User: Which surface of this bacterial thymidylate synthase does the nanobody cover?

Target: MAAPNVSRALMITSVVVAAPDQVSADLAGEAVVLSLQTGKYYGLAQVAARIWELLKTPTRVAAIRDTIVQQFEVEPERCERDLLRFLHQLADQGLIEIRDGIDP

Starting nanobody: QLQLVESGGGLVQAGGSLRLSCTASGRTGDAGWFRQGPGKEREFVASISGSGGKTYYADSVKGRFTISRDNAKNTLYLQMNSLKSEDTAVYYCAKLEIKILGNLGFFEIIPPVWGKGTRVTVSS

Predicted structure:
């Protein structure tokens, strides 16, 4: 059976977006997300909540990295590694879609 | 076994207020309120840390609902103001468990113990 998400590797050039069928609540730089597909609830705090806000529209991972580096004044290479790890964790839970960088 | 009993539900006019209570047979730690409307999945409403120091709210209730607790009475409260017809649901109290999923503040909220629910109906 073909997978609906054709992206296999998450790379800095990838485009990512929050998966459909989720309900989220944002409060003071934190977020709670309900996945309607799995019925699971998730919490996102501080940096994770900011990244989640950016994921509400299709966004290049490189653009997320640049935003987080600017806003949190962190080393770009460290930020990139942590960001890619975090996005993998979201993908593992089915919370994001990973798209190739090809614009439709 | 920990038991959770909700009370305070009922019929209320749109724009009105209602306060729900959840009495626990013992300490809950982190706890929260969920609700389930007709034909829908149970959705998160609000949560509060065991100490009462941190609270979280769904966007749909932010500014209208307030969660609080009285740890001496093992009781959680949900003050619901400016009620709307879409707030009609069975409201459940739950003890929450937090499972860390990542290093940037990413975690799963696992409600391992549920109350039986209390019905809230908001008439227009």
């Amino acid at each position: 059976m073909a997978a609906p998400n054709v992206s296999r590797a998450l790379m800095i050039t990838s485009v990512v977006v929050a998966a459909p069928d989720q309900v989220s609540a944002d409060l003071a730089g934190e977020a709670v997300v309900l996945s309607l597909q799995t019925g699971k609830y998730y919490g996102l705090a501080q940096v994770a909540a900011r990244i989640w806000e950016l994921l509400k529209t299709p966004t290049r991972v490189a653009a997320i990295r640049d935003t987080i580096v600017q806003q949190f004044e962190v080393e770009p290479e460290r930020c990139e590694r942590d960001l890619l790890r975090f996005l993998h964790q979201l993908a593992d839970q089915g919370l994001i879609e990973i798209r190739d960088g090809i614009d439709p | 076994q920990l038991q959770l009993v909700e009370s305070g539900g009922g019929l209320v006019q749109a724009g009105g207020s209602l306060r729900l209570s959840c009495t626990a047979s013992g300490r809950t730690g982190d706890a929260g309120w969920f609700r389930q409307g007709p034909g829908k999945e149970r959705e998160f409403v609000a949560s509060i840390s065991g100490s009462g120091g941190k609270t979280y709210y769904a966007d749909s209730v932010k500014g209208r609902f307030t969660i609080s607790r009285d740890n001496a009475k093992n009781t959680l409260y949900l003050q619901m103001n400016s009620l709307k017809s879409e707030d009609t649901a069975v409201y459940y109290c739950a003890k929450l468990e937090i499972k860390i999923l990542g290093n940037l503040g990413f975690f799963e909220i696992i409600p391992p113990v549920w109350g039986k629910g209390t019905r809230v109906t908001v008439s227009s």

Advisor: It covers a set of target strands, including the stretch from Lys40 to Leu44, and the neighbouring helices that carry Ala48 and Phe86. Numbering is sequential along each chain and follows no antibody scheme. Every structure and outcome here is computed rather than measured.

User: What does G105F do in the binder's CDR3 loop?

Advisor: It is predicted to destabilize the complex. Gly105 makes a backbone hydrogen bond with target Ala45, and with phenylalanine there the binder has no reliable placement. The loop may need glycine's small size or flexibility to make this close approach.

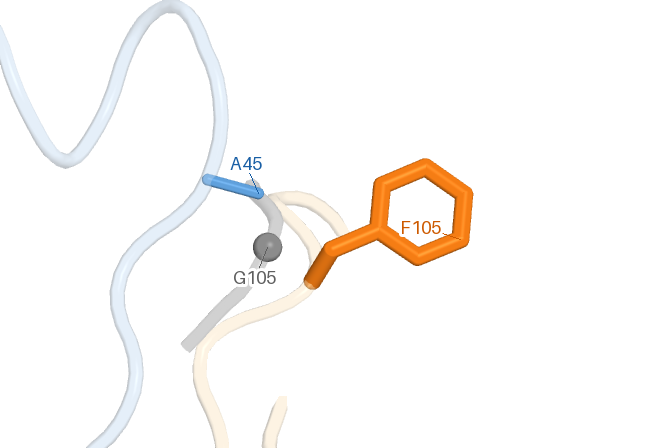
G105F beside target Ala45, with the old side chain in gray, the new one in orange and the target in blue. Dashes in these pictures mark polar contacts in a single prediction; the discussion ignores those that don't recur across predictions.

User: And L104S, one position earlier?

Advisor: Computed binding goes down. Leu104 rests against target Ala48 and Phe86 and hydrogen-bonds to the Ala48 backbone, whereas the serine variant has no well-defined binding position. A small polar side chain probably covers this nonpolar patch poorly.

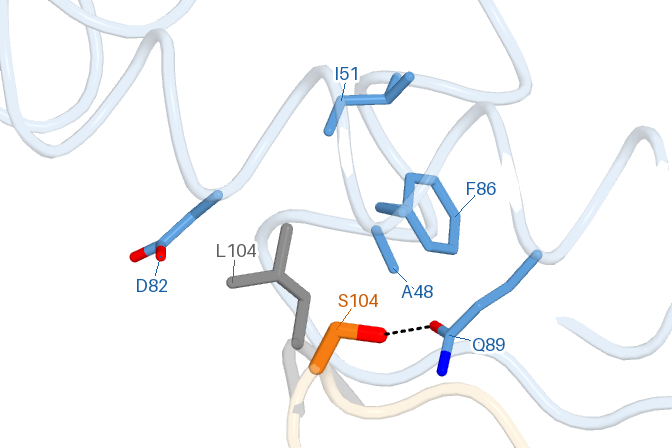
L104S with target Ala48, Ile51, Asp82 and Phe86.

User: What about K54S, in CDR2?

Advisor: The modelled interface improves, and this variant becomes the running best. Lys54 only grazes target Glu30, and serine has no lasting contact. Elsewhere, binder Glu41 gains contact with target Leu36, and binder Asp59 gains packing and a backbone hydrogen bond with target Asp26. Binder Phe44 loses its hold on target Tyr41, and binder Tyr56 its hydrogen bond to Glu30. The benefit may come from this resettling.

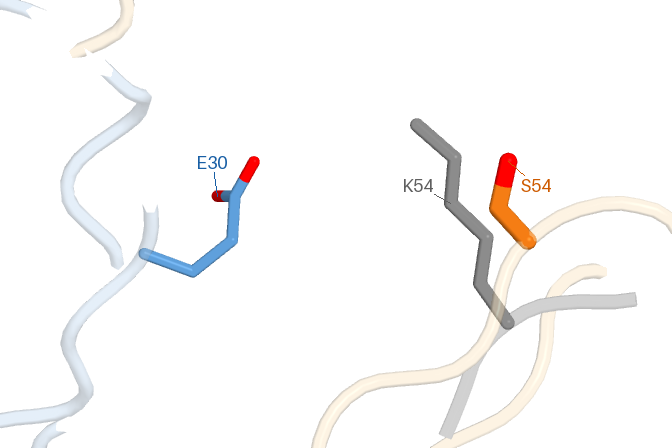
K54S near target Glu30.

User: With K54S carried forward, how does F107L in CDR3 fare?

Advisor: The modelled interface deteriorates sharply. Phe107 lies over target Gly43, with a hydrogen bond between their backbones, and the leucine variant cannot be placed with confidence. Glycine leaves a strand's surface exposed, which a flat ring plausibly covers better than a branched side chain.

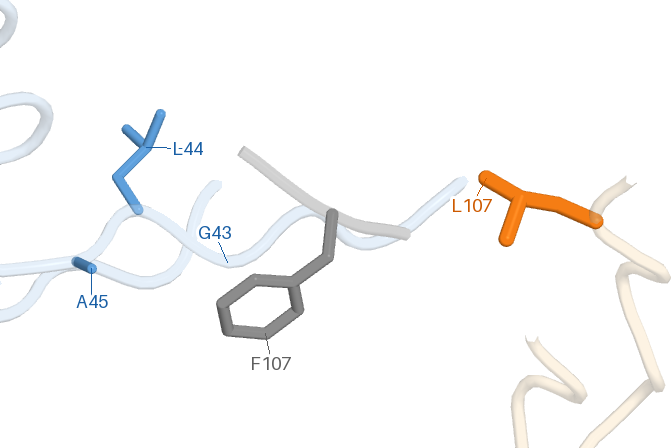
F107L overlaid on the earlier design's pose, with target Gly43, Leu44 and Ala45.

User: What happens with the neighbouring E108Y?

Advisor: Computed binding goes down. Glu108 leans on target Lys40, while tyrosine hydrogen-bonds to target Glu30 and meets Gly43 through packing and a backbone bond. The binder shifts, gaining contacts with target Arg78, Asp82 and Phe86 while its framework loses contacts with target Tyr41 and Leu36. Those losses seem to outweigh the gains.

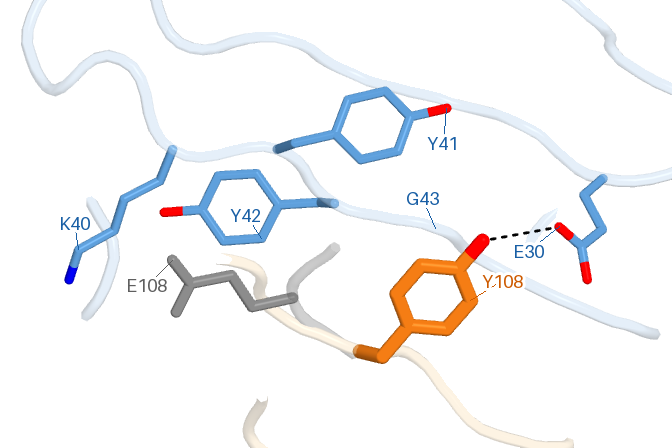
E108Y with target Glu30, Lys40 and Gly43.

User: How does L104W compare with the running best?

Advisor: Computed binding is essentially unchanged, so leucine stays. In the running best, Leu104 touches target Ala48, Asp82 and Phe86. Tryptophan keeps Asp82 and Phe86, reaches Val47, Ile51 and Leu83, and makes a backbone hydrogen bond with Ala48. This helical patch appears to have room for a large ring without rewarding the extra bulk.

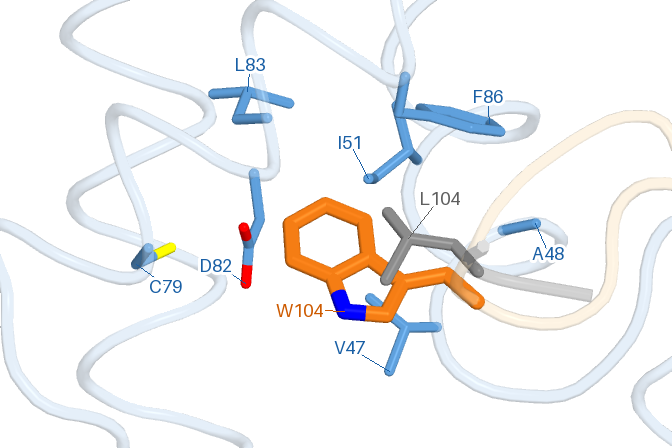
L104W among target Val47, Ile51, Asp82, Leu83 and Phe86.

User: What does F106V do, in the same loop?

Advisor: It is predicted to destabilize the complex severely. Phe106 sits in a largely hydrophobic pocket formed by target Tyr42, Leu44, Phe86, Gln89, Leu90, Gln93 and Leu95. With valine, no dependable arrangement emerges, probably because it is too short to fill that space.

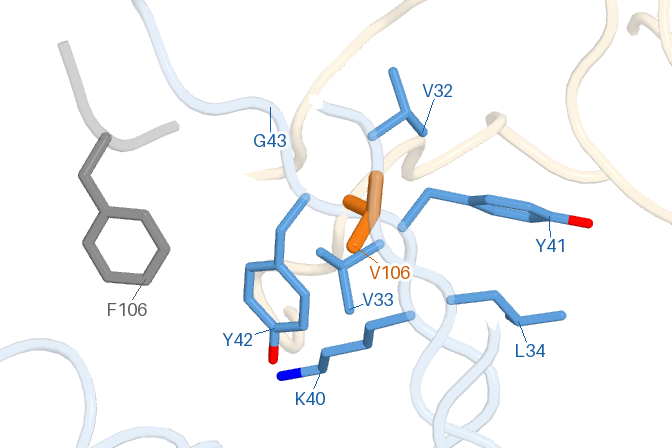
F106V overlaid on the earlier design's pose, with target Val32, Tyr41, Tyr42 and Gly43.

User: And F106Y?

Advisor: Computed binding goes down steeply. The pocket contacts of Phe106 give way to an uncertain placement. Tyrosine adds only a hydroxyl, which suggests that the pocket lacks either the room or a hydrogen-bond partner for a buried polar group.

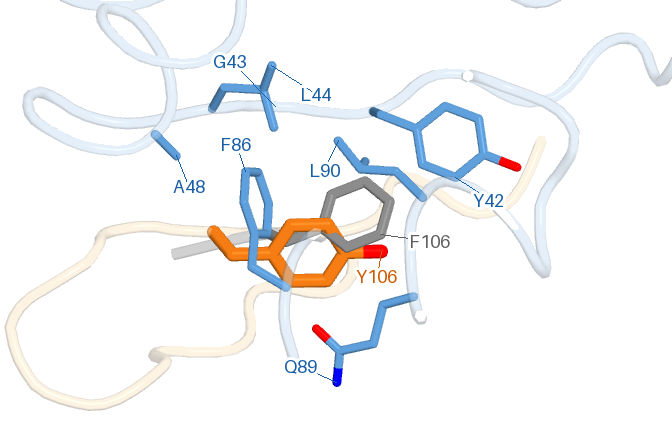
F106Y with target Tyr42, Leu44, Phe86 and Leu90.

User: What about F106I?

Advisor: The modelled interface deteriorates greatly, and the binder again has no settled position. Isoleucine is hydrophobic, but shorter than phenylalanine and branched near the backbone. The pocket seems to select for shape as well as nonpolar character.

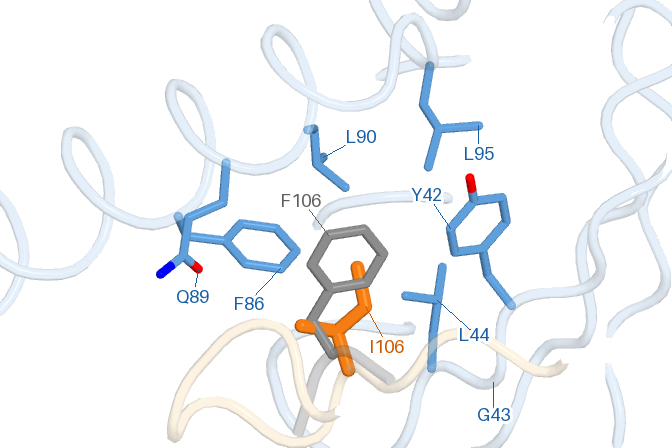
F106I with target Tyr42, Leu44, Phe86 and Leu95.

User: How does L104V turn out?

Advisor: Computed binding goes down by a wide margin. Leucine's contacts with target Ala48, Asp82 and Phe86 are replaced by no trustworthy arrangement. Since tryptophan is tolerated while serine and valine are not, the position probably needs enough nonpolar reach to meet the helices.

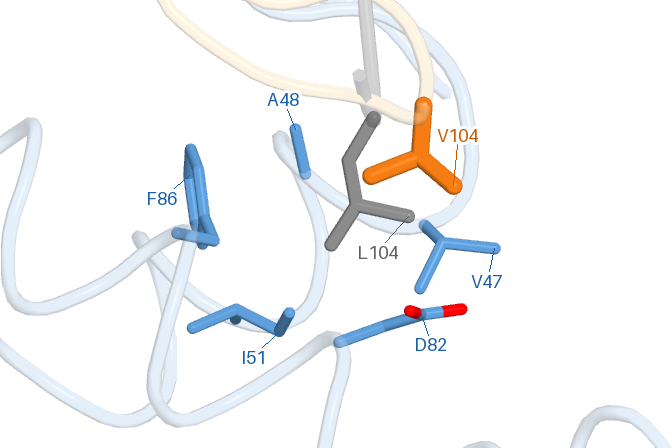
L104V with target Val47, Ala48, Asp82 and Phe86.

User: What about E97V, near the start of CDR3?

Advisor: This edit is predicted to stabilize the complex, making K54S+E97V the running best. Neither glutamate nor valine holds a steady contact with the target. Binder Asp59 gains packing against target Leu27 and loses a close like-charge approach to target Asp26, while binder Tyr56 loses contact with target Glu30. Reduced repulsion may help, but the contacts do not show how the edit brings it about.

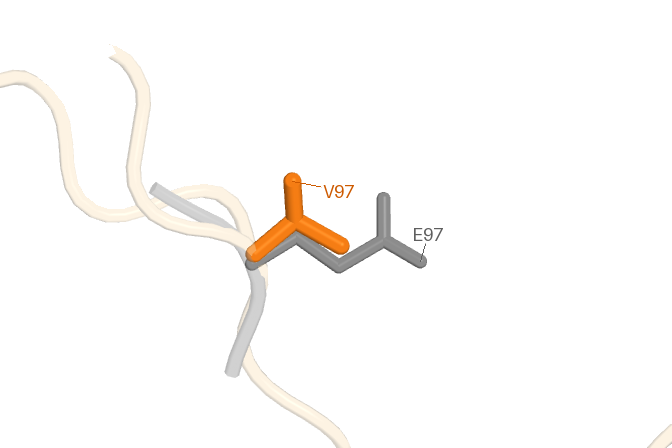
E97V, with no target residue close enough to be drawn.

User: On that background, what does G105K do?

Advisor: The modelled interface deteriorates badly. Glycine still has its backbone hydrogen bond to target Ala45, but the lysine variant finds no clear seat. Aromatic and charged replacements both do worse, which supports the idea that this spot needs glycine's compactness or backbone freedom.

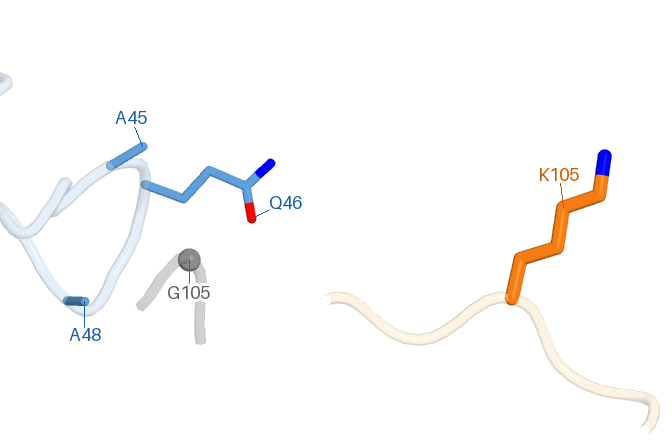
G105K overlaid on the earlier design's pose, with target Ala45, Gln46 and Ala48.

User: And P111I, toward the end of CDR3?

Advisor: Computed binding goes up, and the edit joins the running best. Proline and isoleucine both lie against target Tyr41. Binder Glu108 loses contact with target Lys40, and binder Ile109 with target Gly43, so the contacts alone do not explain the gain. Isoleucine may fit the ring better or relax a backbone that proline constrains.

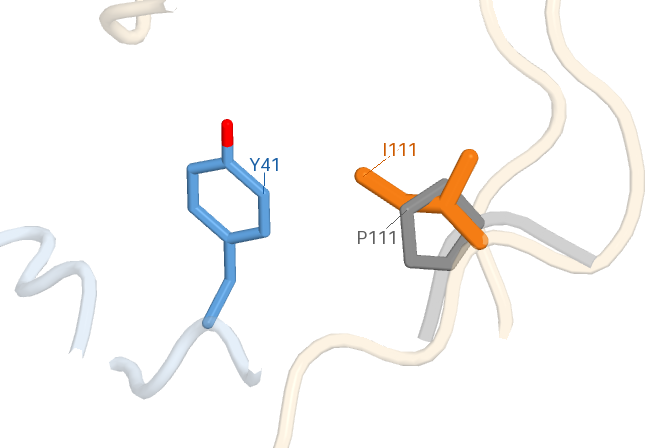
P111I beside target Tyr41.

User: What does E108Y do on top of K54S+E97V+P111I?

Advisor: Here it is predicted to destabilize the complex strongly. Glu108 now rests on target Tyr42, and the tyrosine variant has no convincing placement. Tyrosine does worse on both backgrounds, perhaps because its bulk disturbs how the loop lines up with the target strand.

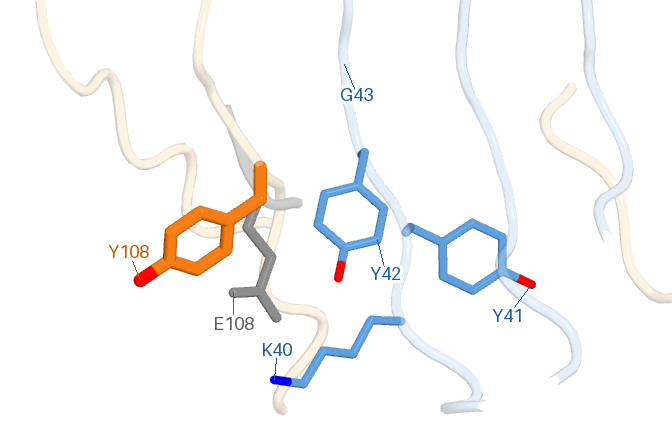
E108Y overlaid on the earlier design's pose, with target Lys40, Tyr41, Tyr42 and Gly43.

User: How about Y56N, at the edge of CDR2?

Advisor: The modelled interface holds about level, and the running best keeps tyrosine. Both side chains only brush target Leu27 and Glu30, so the ring seems to contribute little on this background.

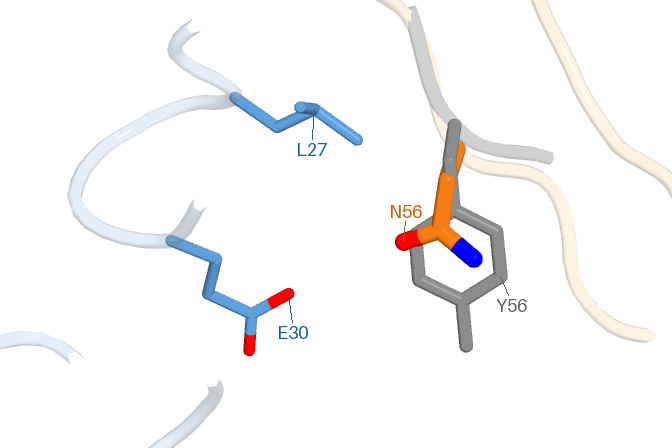
Y56N near target Leu27 and Glu30.

User: What comes of G102R, in CDR3?

Advisor: Computed binding goes down sharply. Gly102 scarcely reaches target Gln89, whereas arginine presses against it. Binder Phe44 gains contact with target Ala25, and binder Tyr56 with target Leu27 and Glu30. However, binder Leu101 loses target Gln93, and binder Leu104 its packing on target Ala48. The long side chain may pull the loop out of its fit with the helices.

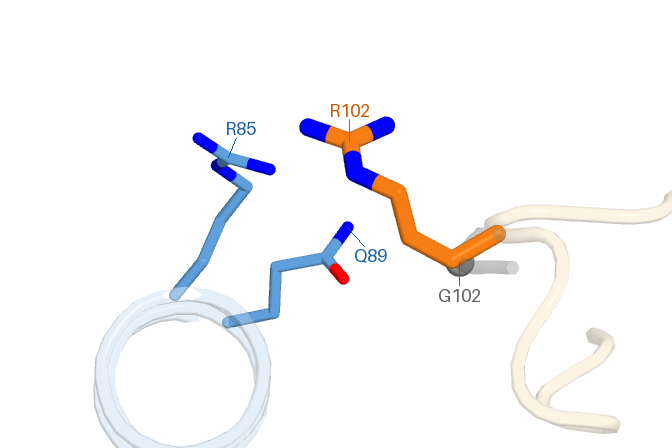
G102R with target Arg85 and Gln89.

User: And F106S?

Advisor: The modelled interface deteriorates severely. Of the whole pocket around Phe106, serine touches only target Phe86. Binder Leu101 and Leu104 also lose their packing on target Gln93 and Ala48, respectively. Emptying the pocket apparently loosens the surrounding loop too.

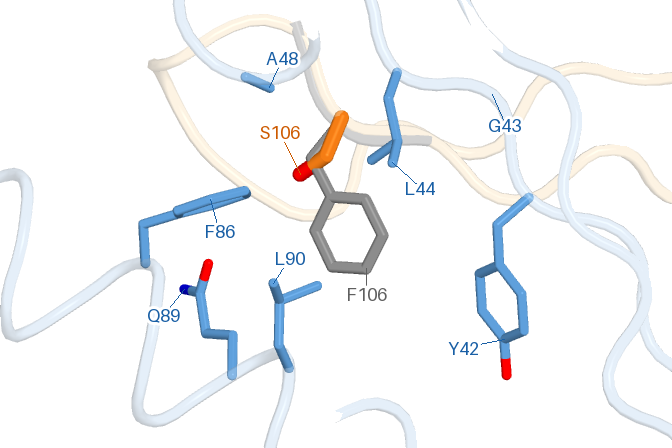
F106S with target Tyr42, Leu44, Ala48 and Phe86.

User: Which design is best overall?

Advisor: It is K54S+E97V+P111I, with computed binding far above that of the starting design and a confidently predicted interface.

Its sequence: QLQLVESGGGLVQAGGSLRLSCTASGRTGDAGWFRQGPGKEREFVASISGSGGSTYYADSVKGRFTISRDNAKNTLYLQMNSLKSEDTAVYYCAKLVIKILGNLGFFEIIIPVWGKGTRVTVSS

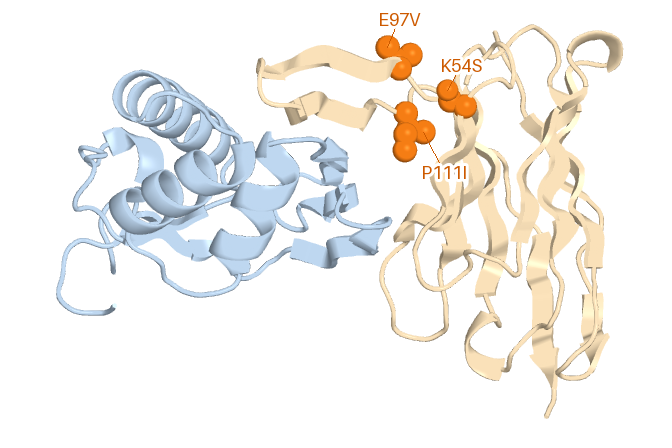
The whole final complex, with the target in pale blue, the binder in pale orange and the side chains of K54S+E97V+P111I as orange spheres.

User: What does this target want from a binder?

Advisor: The predictions favor a CDR3 that runs along the target's strand and into the adjoining helix, backbone to backbone. Binder Ile109 bonds with target Tyr41, Phe107 with Gly43, Gly105 with Ala45, and Leu104 with Val47 and Ala48.

On that loop, they favor phenylalanine at 106 for the pocket between strand and helix, phenylalanine at 107 to cover target Gly43, and a long hydrophobic side chain at 104, either leucine or tryptophan. They also prefer Ile111 to proline against target Tyr41, and Ser54 and Val97, which seem to act indirectly. Outside the loop, binder Phe34, Arg42 and Trp114 meet target Tyr41, while binder Glu41, Phe44 and Asp59 cover the neighbouring strands, though no variant tests these positions.

The predictions argue against shrinking binder Phe106 or adding a hydroxyl to it, short side chains at 104, leucine at 107, tyrosine at 108, and bulky replacements for Gly102 or Gly105.